Q: The site on this bacterial DUF3795 domain-containing protein mixes tryptophan rings with polar side chains and loop backbone, so a binder has to cover greasy surface while satisfying hydrogen-bonding groups beside it.

The target is MDTGWLAACGLDCGPCEIRLAPADEVAARVVVDWFRSQGWLAEGEGMAQVLDRKMYCTGCLGSRETHWSADCWILTCCVDQRGHDNCAQCERFPCPRLVDWARQNEGYGAALARLQRLHAGSGMPPA

The starting minibinder is SEEEEFRRLLEEFIKRASRKYGVSESELREILRDFLRSGGEDEEAFREALRELSKINFKVAKEFFYFIMELKGEKPDHHYHPYHPYQ

Predicted starting complex, target first:
């Protein structure tokens, strides 16, 4: 079973340039260009400012200071309160709140489906 | 009106950000002045506000970005940044 850089909610953070930027020069160029285009960085600013201002992510099992969505209710419930790595490890999975959240867009739906595959492969009894 | 509702929601954002991150409300109002005067419609004013907020505290700038995305009917992605798809 390959868990990679799986978020608590099931998003695959493996290819995320915001996560990769501190250690991958190609990803760093992508995020710097993106931040400049969004107005978050000035024309003369780059990775020094990204690192200094903590404009990156270390994943759901990392520091909240370097999390892109540190106030996420899924992160709070799953990791901080219940001590799981992701929601597929929860005895209530798939809880109604997570299912409703996943309906908001296609990406969240894919995240839930990924967790459903993990849960099925784990041998945990259905809720 | 839509203009009055936007002003109210932006003021609520300013108070929340100030309380959460310790940034002065008056400084936030100054930075957001041109964007507010445009009724939230001037993209250059939006980007200038993001640049100024980023210099003060990037977390404020990020929350402002997602706050505006939500007002425009775009859902925030808690773990996926919205830097495209280019299609």
């Amino acid at each position: 079973m390959d868990t990679g850089w799986l978020a608590a909610c099931g998003l695959d953070c493996g290819p995320c340039e915001i996560r990769l930027a501190p250690a991958d020069e190609v990803a760093a160029r992508v995020v710097v260009d993106w931040f400049r285009s969004q107005g978050w960085l000035a024309e003369g600013e780059g990775m020094a400012q990204v690192l200094d201002r903590k404009m990156y992510c270390t994943g759901c099992l990392g520091s909240r200071e370097t999390h892109w969505s540190a106030d996420c209710w899924i992160l709070t419930c799953c990791v901080d309160q219940r001590g799981h790595d992701n929601c597929a490890q929860c005895e209530r999975f798939p809880c109604p709140r997570l299912v409703d959240w996943a309906r908001q867009n296609e990406g969240y739906g894919a995240a839930l489906a990924r967790l459903q595959r993990l849960h099925a492969g784990s041998g945990m009894p259905p809720a | 009106s839509e203009e009055e509702e936007f002003r109210r929601l932006l003021e609520e954002f300013i108070k929340r950000a100030s309380r959460k991150y310790g940034v002065s409300e008056s400084e936030l109002r100054e930075i957001l002045r041109d964007f507010l005067r445009s009724g939230g419609e001037d993209e250059e004013a939006f980007r200038e506000a993001l640049r100024e907020l980023s210099k003060i505290n990037f977390k404020v700038a990020k929350e402002f970005f997602y706050f505006i995305m939500e007002l425009k009917g775009e859902k925030p992605d808690h773990h996926y940044h919205p830097y495209h798809p280019y299609q």

How do they meet?

A: The structures and all effects on binding here are a prediction model's estimates, not measurements. The binder's third and fourth helices lie against target loops, with binder F58 touching target W40, M55 and W68. Binder K20 forms a salt bridge with target D71, and the binder's C-terminal tail reaches target W34 and Y108.

Q: What does the swap D77N do in the binder's tail?

A: Predicted binding is essentially unchanged. The aspartate rests against target Y108 and hydrogen-bonds to it through the backbone. Asparagine also touches and bonds to Y108, although the binder moves, so the negative charge seems dispensable. The parent sequence, meaning the best design so far, stays as it is.

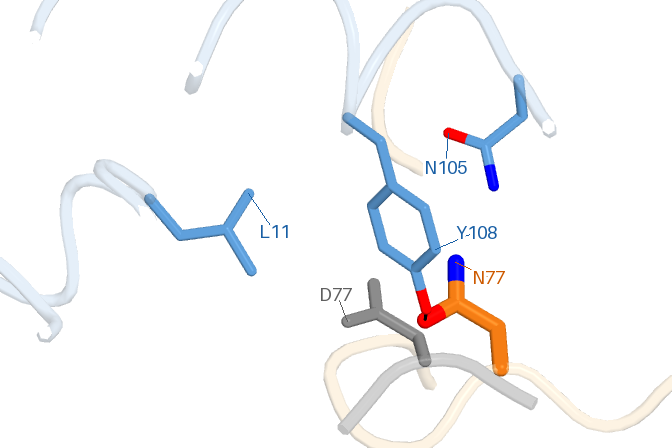
Binder swap D77N near target L11, N105 and Y108, with the old side chain gray, the new one orange and target residues blue. Each close-up shows one of several predicted models, with close polar atoms joined by dashes; a bond that most other predictions lack is treated as absent in the text.

Q: And K20Y, in the first helix?

A: Predicted affinity falls. The lysine pairs with target D71, and neutral tyrosine cannot replace that salt bridge. Losing it is a plausible cause, but the mutant cannot be placed reliably on the target, so its contacts are unknown. K20 stays.

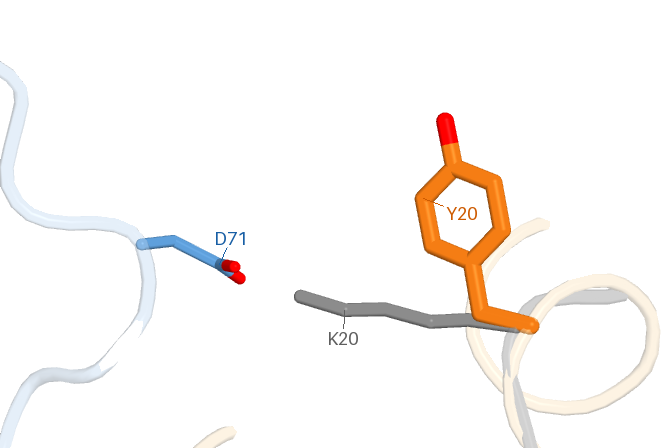
K20Y laid onto the earlier design's pose, with target D71.

Q: What about Y83W in the tail?

A: It scores level with the parent sequence. Tyrosine touches target V30 and W34. With the binder repositioned, the larger tryptophan also reaches target E17, I18, V31 and F35. The wider contact brings no predicted gain, and the swap is dropped.

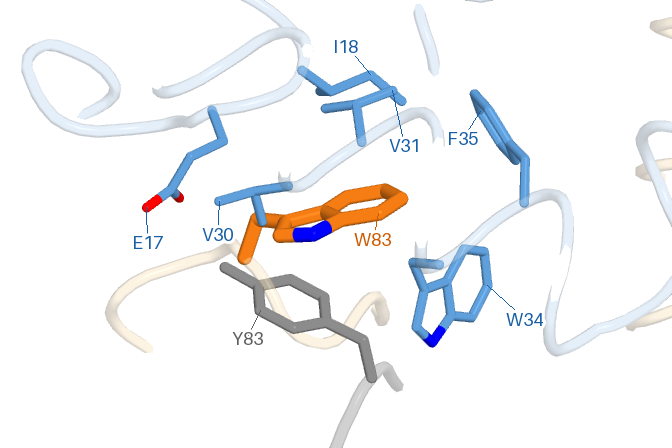
Y83W with the old binder laid onto the new pose, among target I18, V30, W34 and F35.

Q: How does R51S, in the third helix, fare?

A: Predicted affinity rises sharply. Arginine lies against target G39, with a hydrogen bond between their backbones, whereas serine only grazes G39 and A42. The binder resettles: its L50 now meets target G39, its S54 bonds to target R53, and its K62 leans on target W40. Binder Y66 gives up its bond to target W68. Removing a long side chain may let the helices seat better against the loop. This mutant becomes the parent sequence.

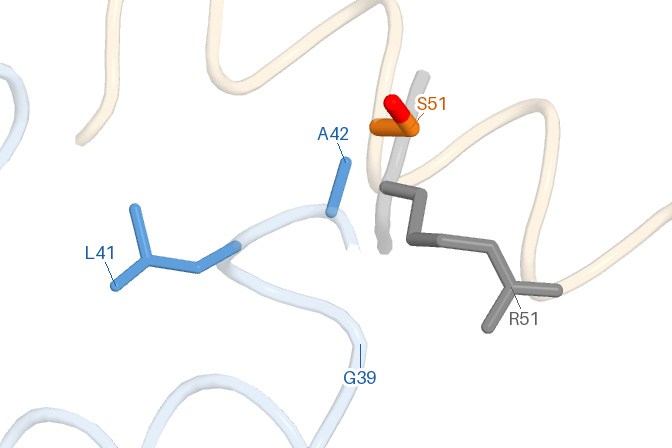
R51S beside target G39, L41 and A42.

Q: What happens with L32V and K59R together?

A: Predicted binding is improved. Position 32, in the second helix, makes no lasting target contact as leucine or valine. In the fourth helix, K59 bonds to the backbone of target H67, while arginine, in a somewhat different pose, also reaches the backbone of K54 and Y56. Its branched tip suits neighboring carbonyls, but neither swap can be credited alone. Both are carried forward.

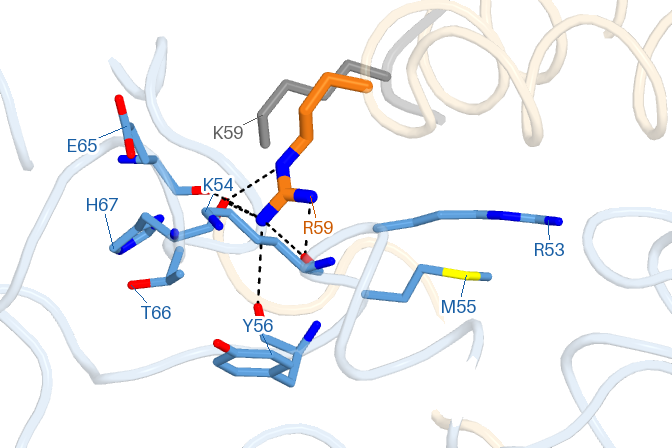
K59R with target K54, Y56 and H67.

Q: What does Y80E do in the tail?

A: Predicted affinity holds about steady. Tyrosine sits against target C9, L11 and C72, and glutamate finds no stable partner. The binder shifts and its H84 picks up target C16, which may compensate. Y80 is retained.

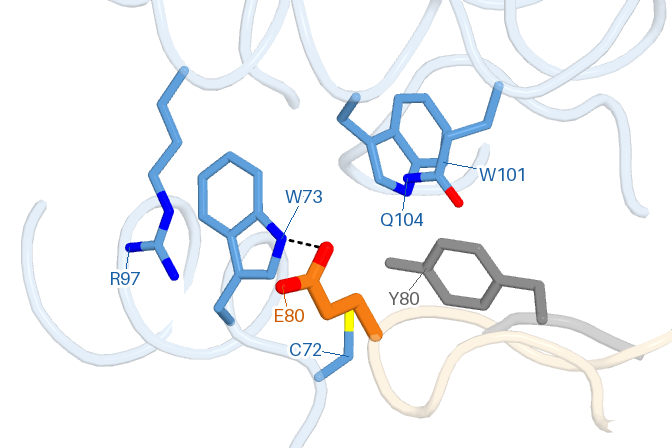
Y80E with the old binder laid onto the new pose, near target C72, W73 and W101.

Q: And R47E combined with F65Y?

A: This mutant scores below the parent sequence. In the third helix, R47 donates hydrogen bonds to the backbone of target R36 and S37. Glutamate cannot donate them and loses steady contact. In the fourth helix, tyrosine keeps the phenylalanine's contact with target W40 and adds a bond to Q38. The lost arginine bonds are the likelier cause, though the pairing leaves that unproven. Neither swap is kept.

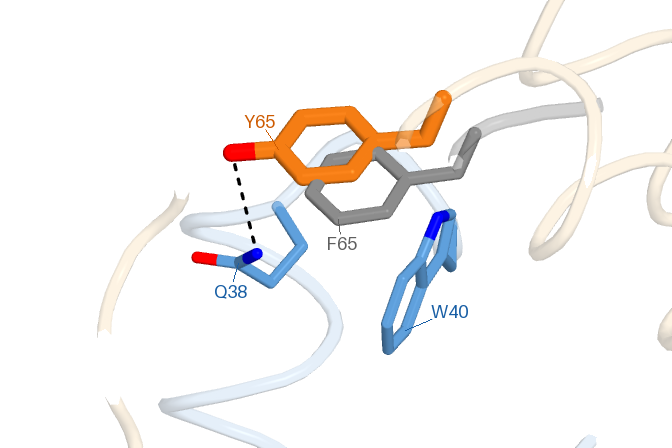
F65Y next to target Q38 and W40.

Q: What about F65R?

A: Predicted affinity rises. Phenylalanine offers only a nonpolar contact with target W40. Arginine still lies against that ring, and also rests on target Q38 and bonds to both its side chain and backbone. Nearby, binder S54 gains contact with W40, and the backbone of binder A61 bonds to it. A long chain with a donor at its tip seems well matched to a ring flanked by acceptors. R65 joins the parent sequence.

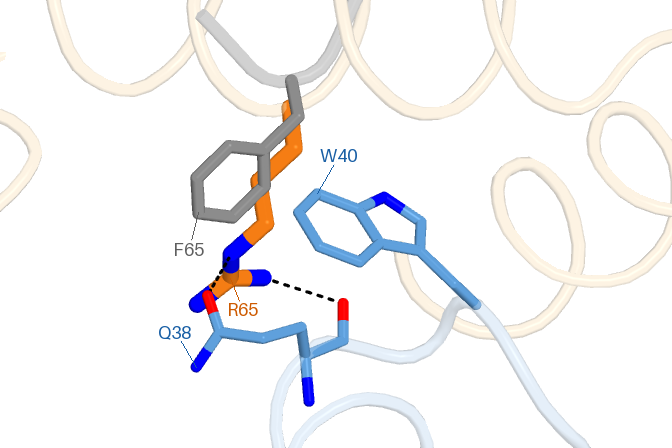
F65R with target Q38 and W40.

Q: How does L50N, in the third helix, turn out?

A: Predicted binding is reduced. Leucine covers target G39, while asparagine bonds to target W40 and the backbone of Q38. The binder moves, breaking the bonds from its R47 to the target R36 backbone and from its A61 to W40. The new polar contacts apparently do not repay those losses, so L50 stays.

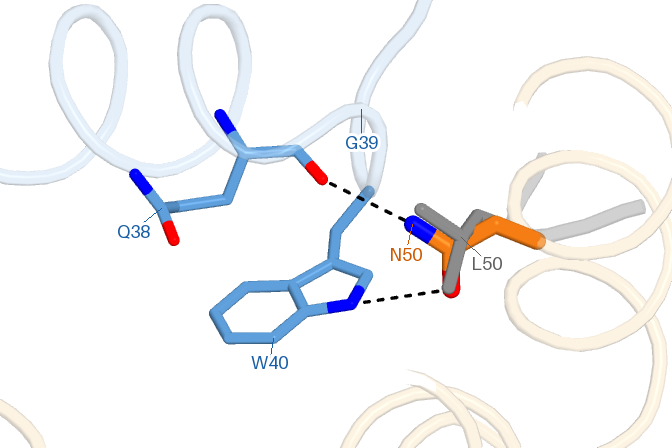
L50N beside target Q38, G39 and W40.

Q: And H79L in the tail?

A: Predicted binding is about the same. Histidine only brushes target Y108, whereas leucine settles on the nonpolar patch of target I18, V30, V31 and W34. In the altered pose, binder D77 bonds to target Q38, and binder Y80 meets target P15 and C16. The contacts do not explain the lack of gain. The parent sequence stands.

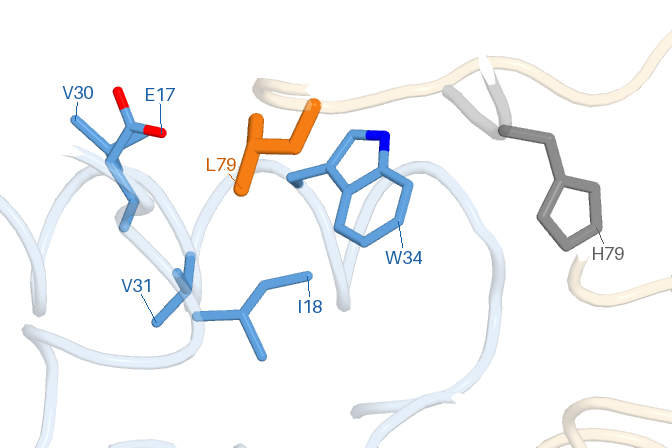
H79L with the old binder laid onto the new pose, among target I18, V30, V31 and W34.

Q: What does Y80T do?

A: There is no real change in predicted affinity. In the current parent sequence, Y80 rests on target Y108. The smaller threonine just skims target W68 after the binder shifts, suggesting that the ring contact contributes little. The swap is not adopted.

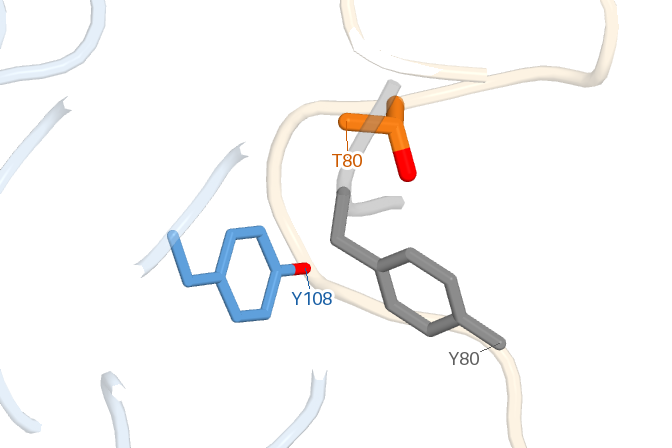
Y80T with the old binder laid onto the new pose, shown with target Y108.

Q: And Y80F?

A: It scores on a par with the parent sequence. Without the hydroxyl, the ring leaves target Y108 for V30 and W34. Glutamate, threonine and phenylalanine all being tolerated suggests a mobile tail with no fixed role for this position. Tyrosine remains.

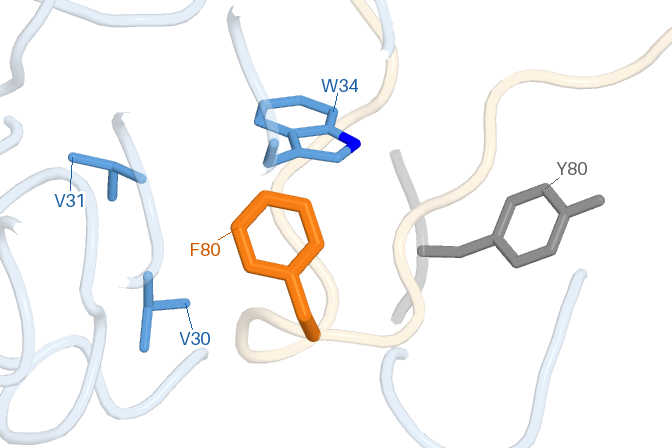
Y80F with the old binder laid onto the new pose, near target V30, V31 and W34.

Q: What happens with A61F in the fourth helix?

A: Predicted affinity falls steeply. Alanine sits close enough to target W40 for its backbone to bond to it. The mutant yields no trustworthy arrangement on the target, so the cause is an inference: a phenyl ring probably crowds the space W40 occupies. A61 is kept.

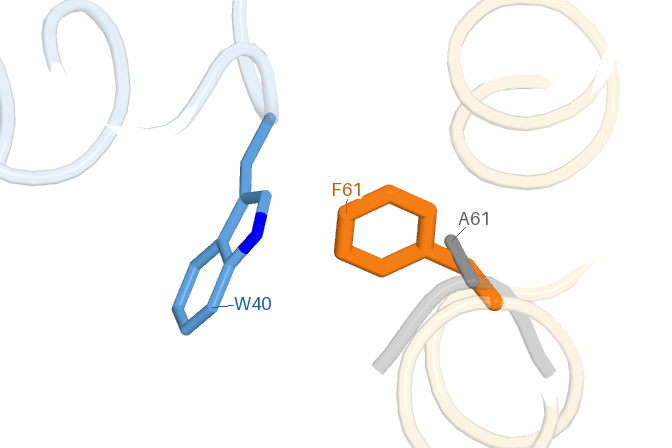
A61F beside target W40.

Q: How does R65K compare?

A: Predicted binding is effectively unchanged. Lysine loses arginine's bond to the side chain of target Q38, but keeps the bond to its backbone and still lies along Q38 and W40. Those shared features seem to be enough. Arginine stays.

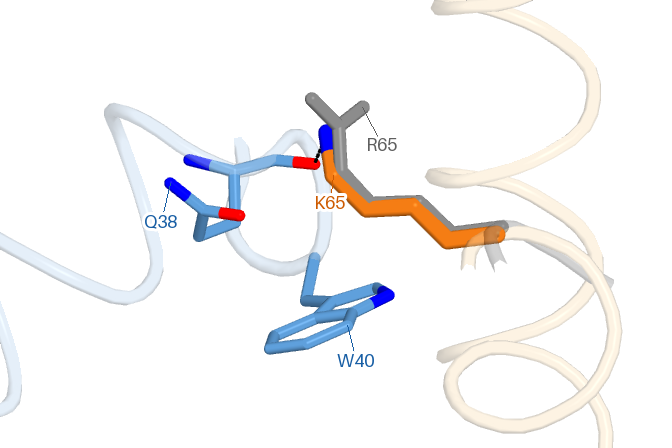
R65K with target Q38 and W40.

Q: And R65G?

A: Predicted binding is reduced. Glycine has no side chain to cover target W40 or bond to Q38, and it makes no consistent contact. It may also loosen the helix. The parent sequence keeps R65.

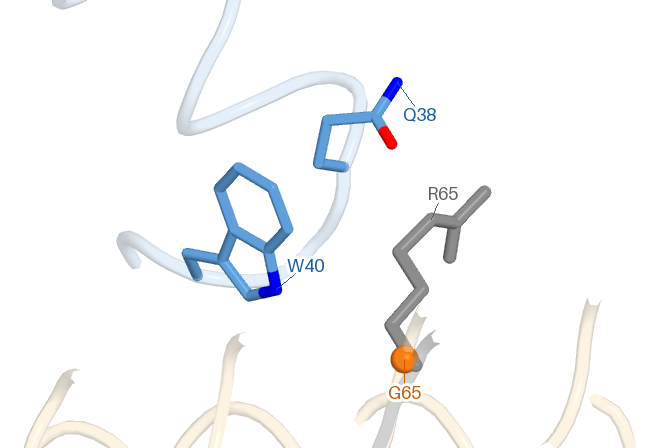
R65G near target Q38 and W40.

Q: What does R59E do?

A: It scores about even with the parent sequence. Arginine's bonds to the backbone of target K54, Y56 and H67 vanish, and glutamate hardly reaches H67. The binder shifts, and the backbone of its H84 bonds to target S69. Either that compensates or the arginine bonds matter less than they appear to, a further reason not to credit K59R alone for the earlier gain. R59 remains.

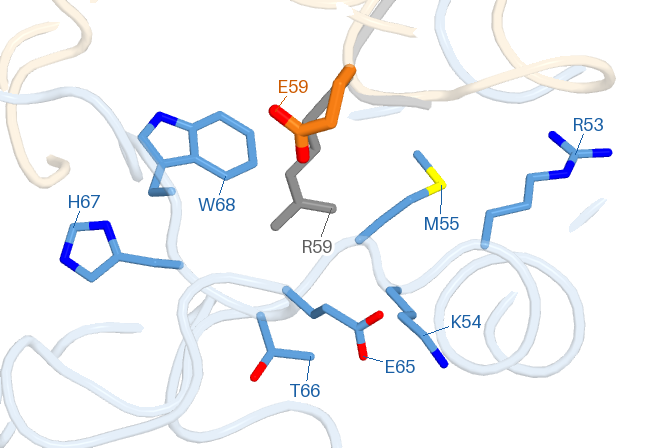
R59E with target K54, M55 and H67.

Q: Which design is best overall?

A: The one carrying L32V, R51S, K59R and F65R. It scores far above the starting design, and its interface is predicted with confidence.

Its sequence is SEEEEFRRLLEEFIKRASRKYGVSESELREIVRDFLRSGGEDEEAFREALSELSKINFRVAKEFRYFIMELKGEKPDHHYHPYHPYQ

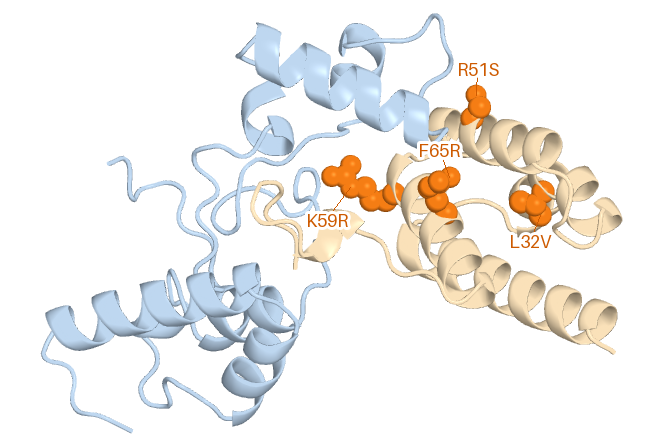
The whole final complex, with the target pale blue, the binder pale orange and side chains that differ from the start as orange spheres.

Q: What does this target want from a binder?

A: The predictions favor a close fit around the target's Q38, G39 and W40. On the binder, that means a small side chain at 61, serine over arginine at 51, nonpolar leucine at 50, and a long, positively charged donor, arginine or lysine, at 65. Binder F58 covers target W40, M55 and W68, supported by S54, K62 and Y66, although these positions are not varied here.

At the edges, the predictions favor keeping binder K20 opposite target D71 and, less certainly, R47 against the target R36 backbone. Binder position 59 accepts either charge. The swaps to avoid are a bulky ring at 61, glycine at 65, asparagine at 50 and tyrosine at 20. Swaps in the tail rearrange its contacts without moving predicted affinity, even when they cover more nonpolar surface.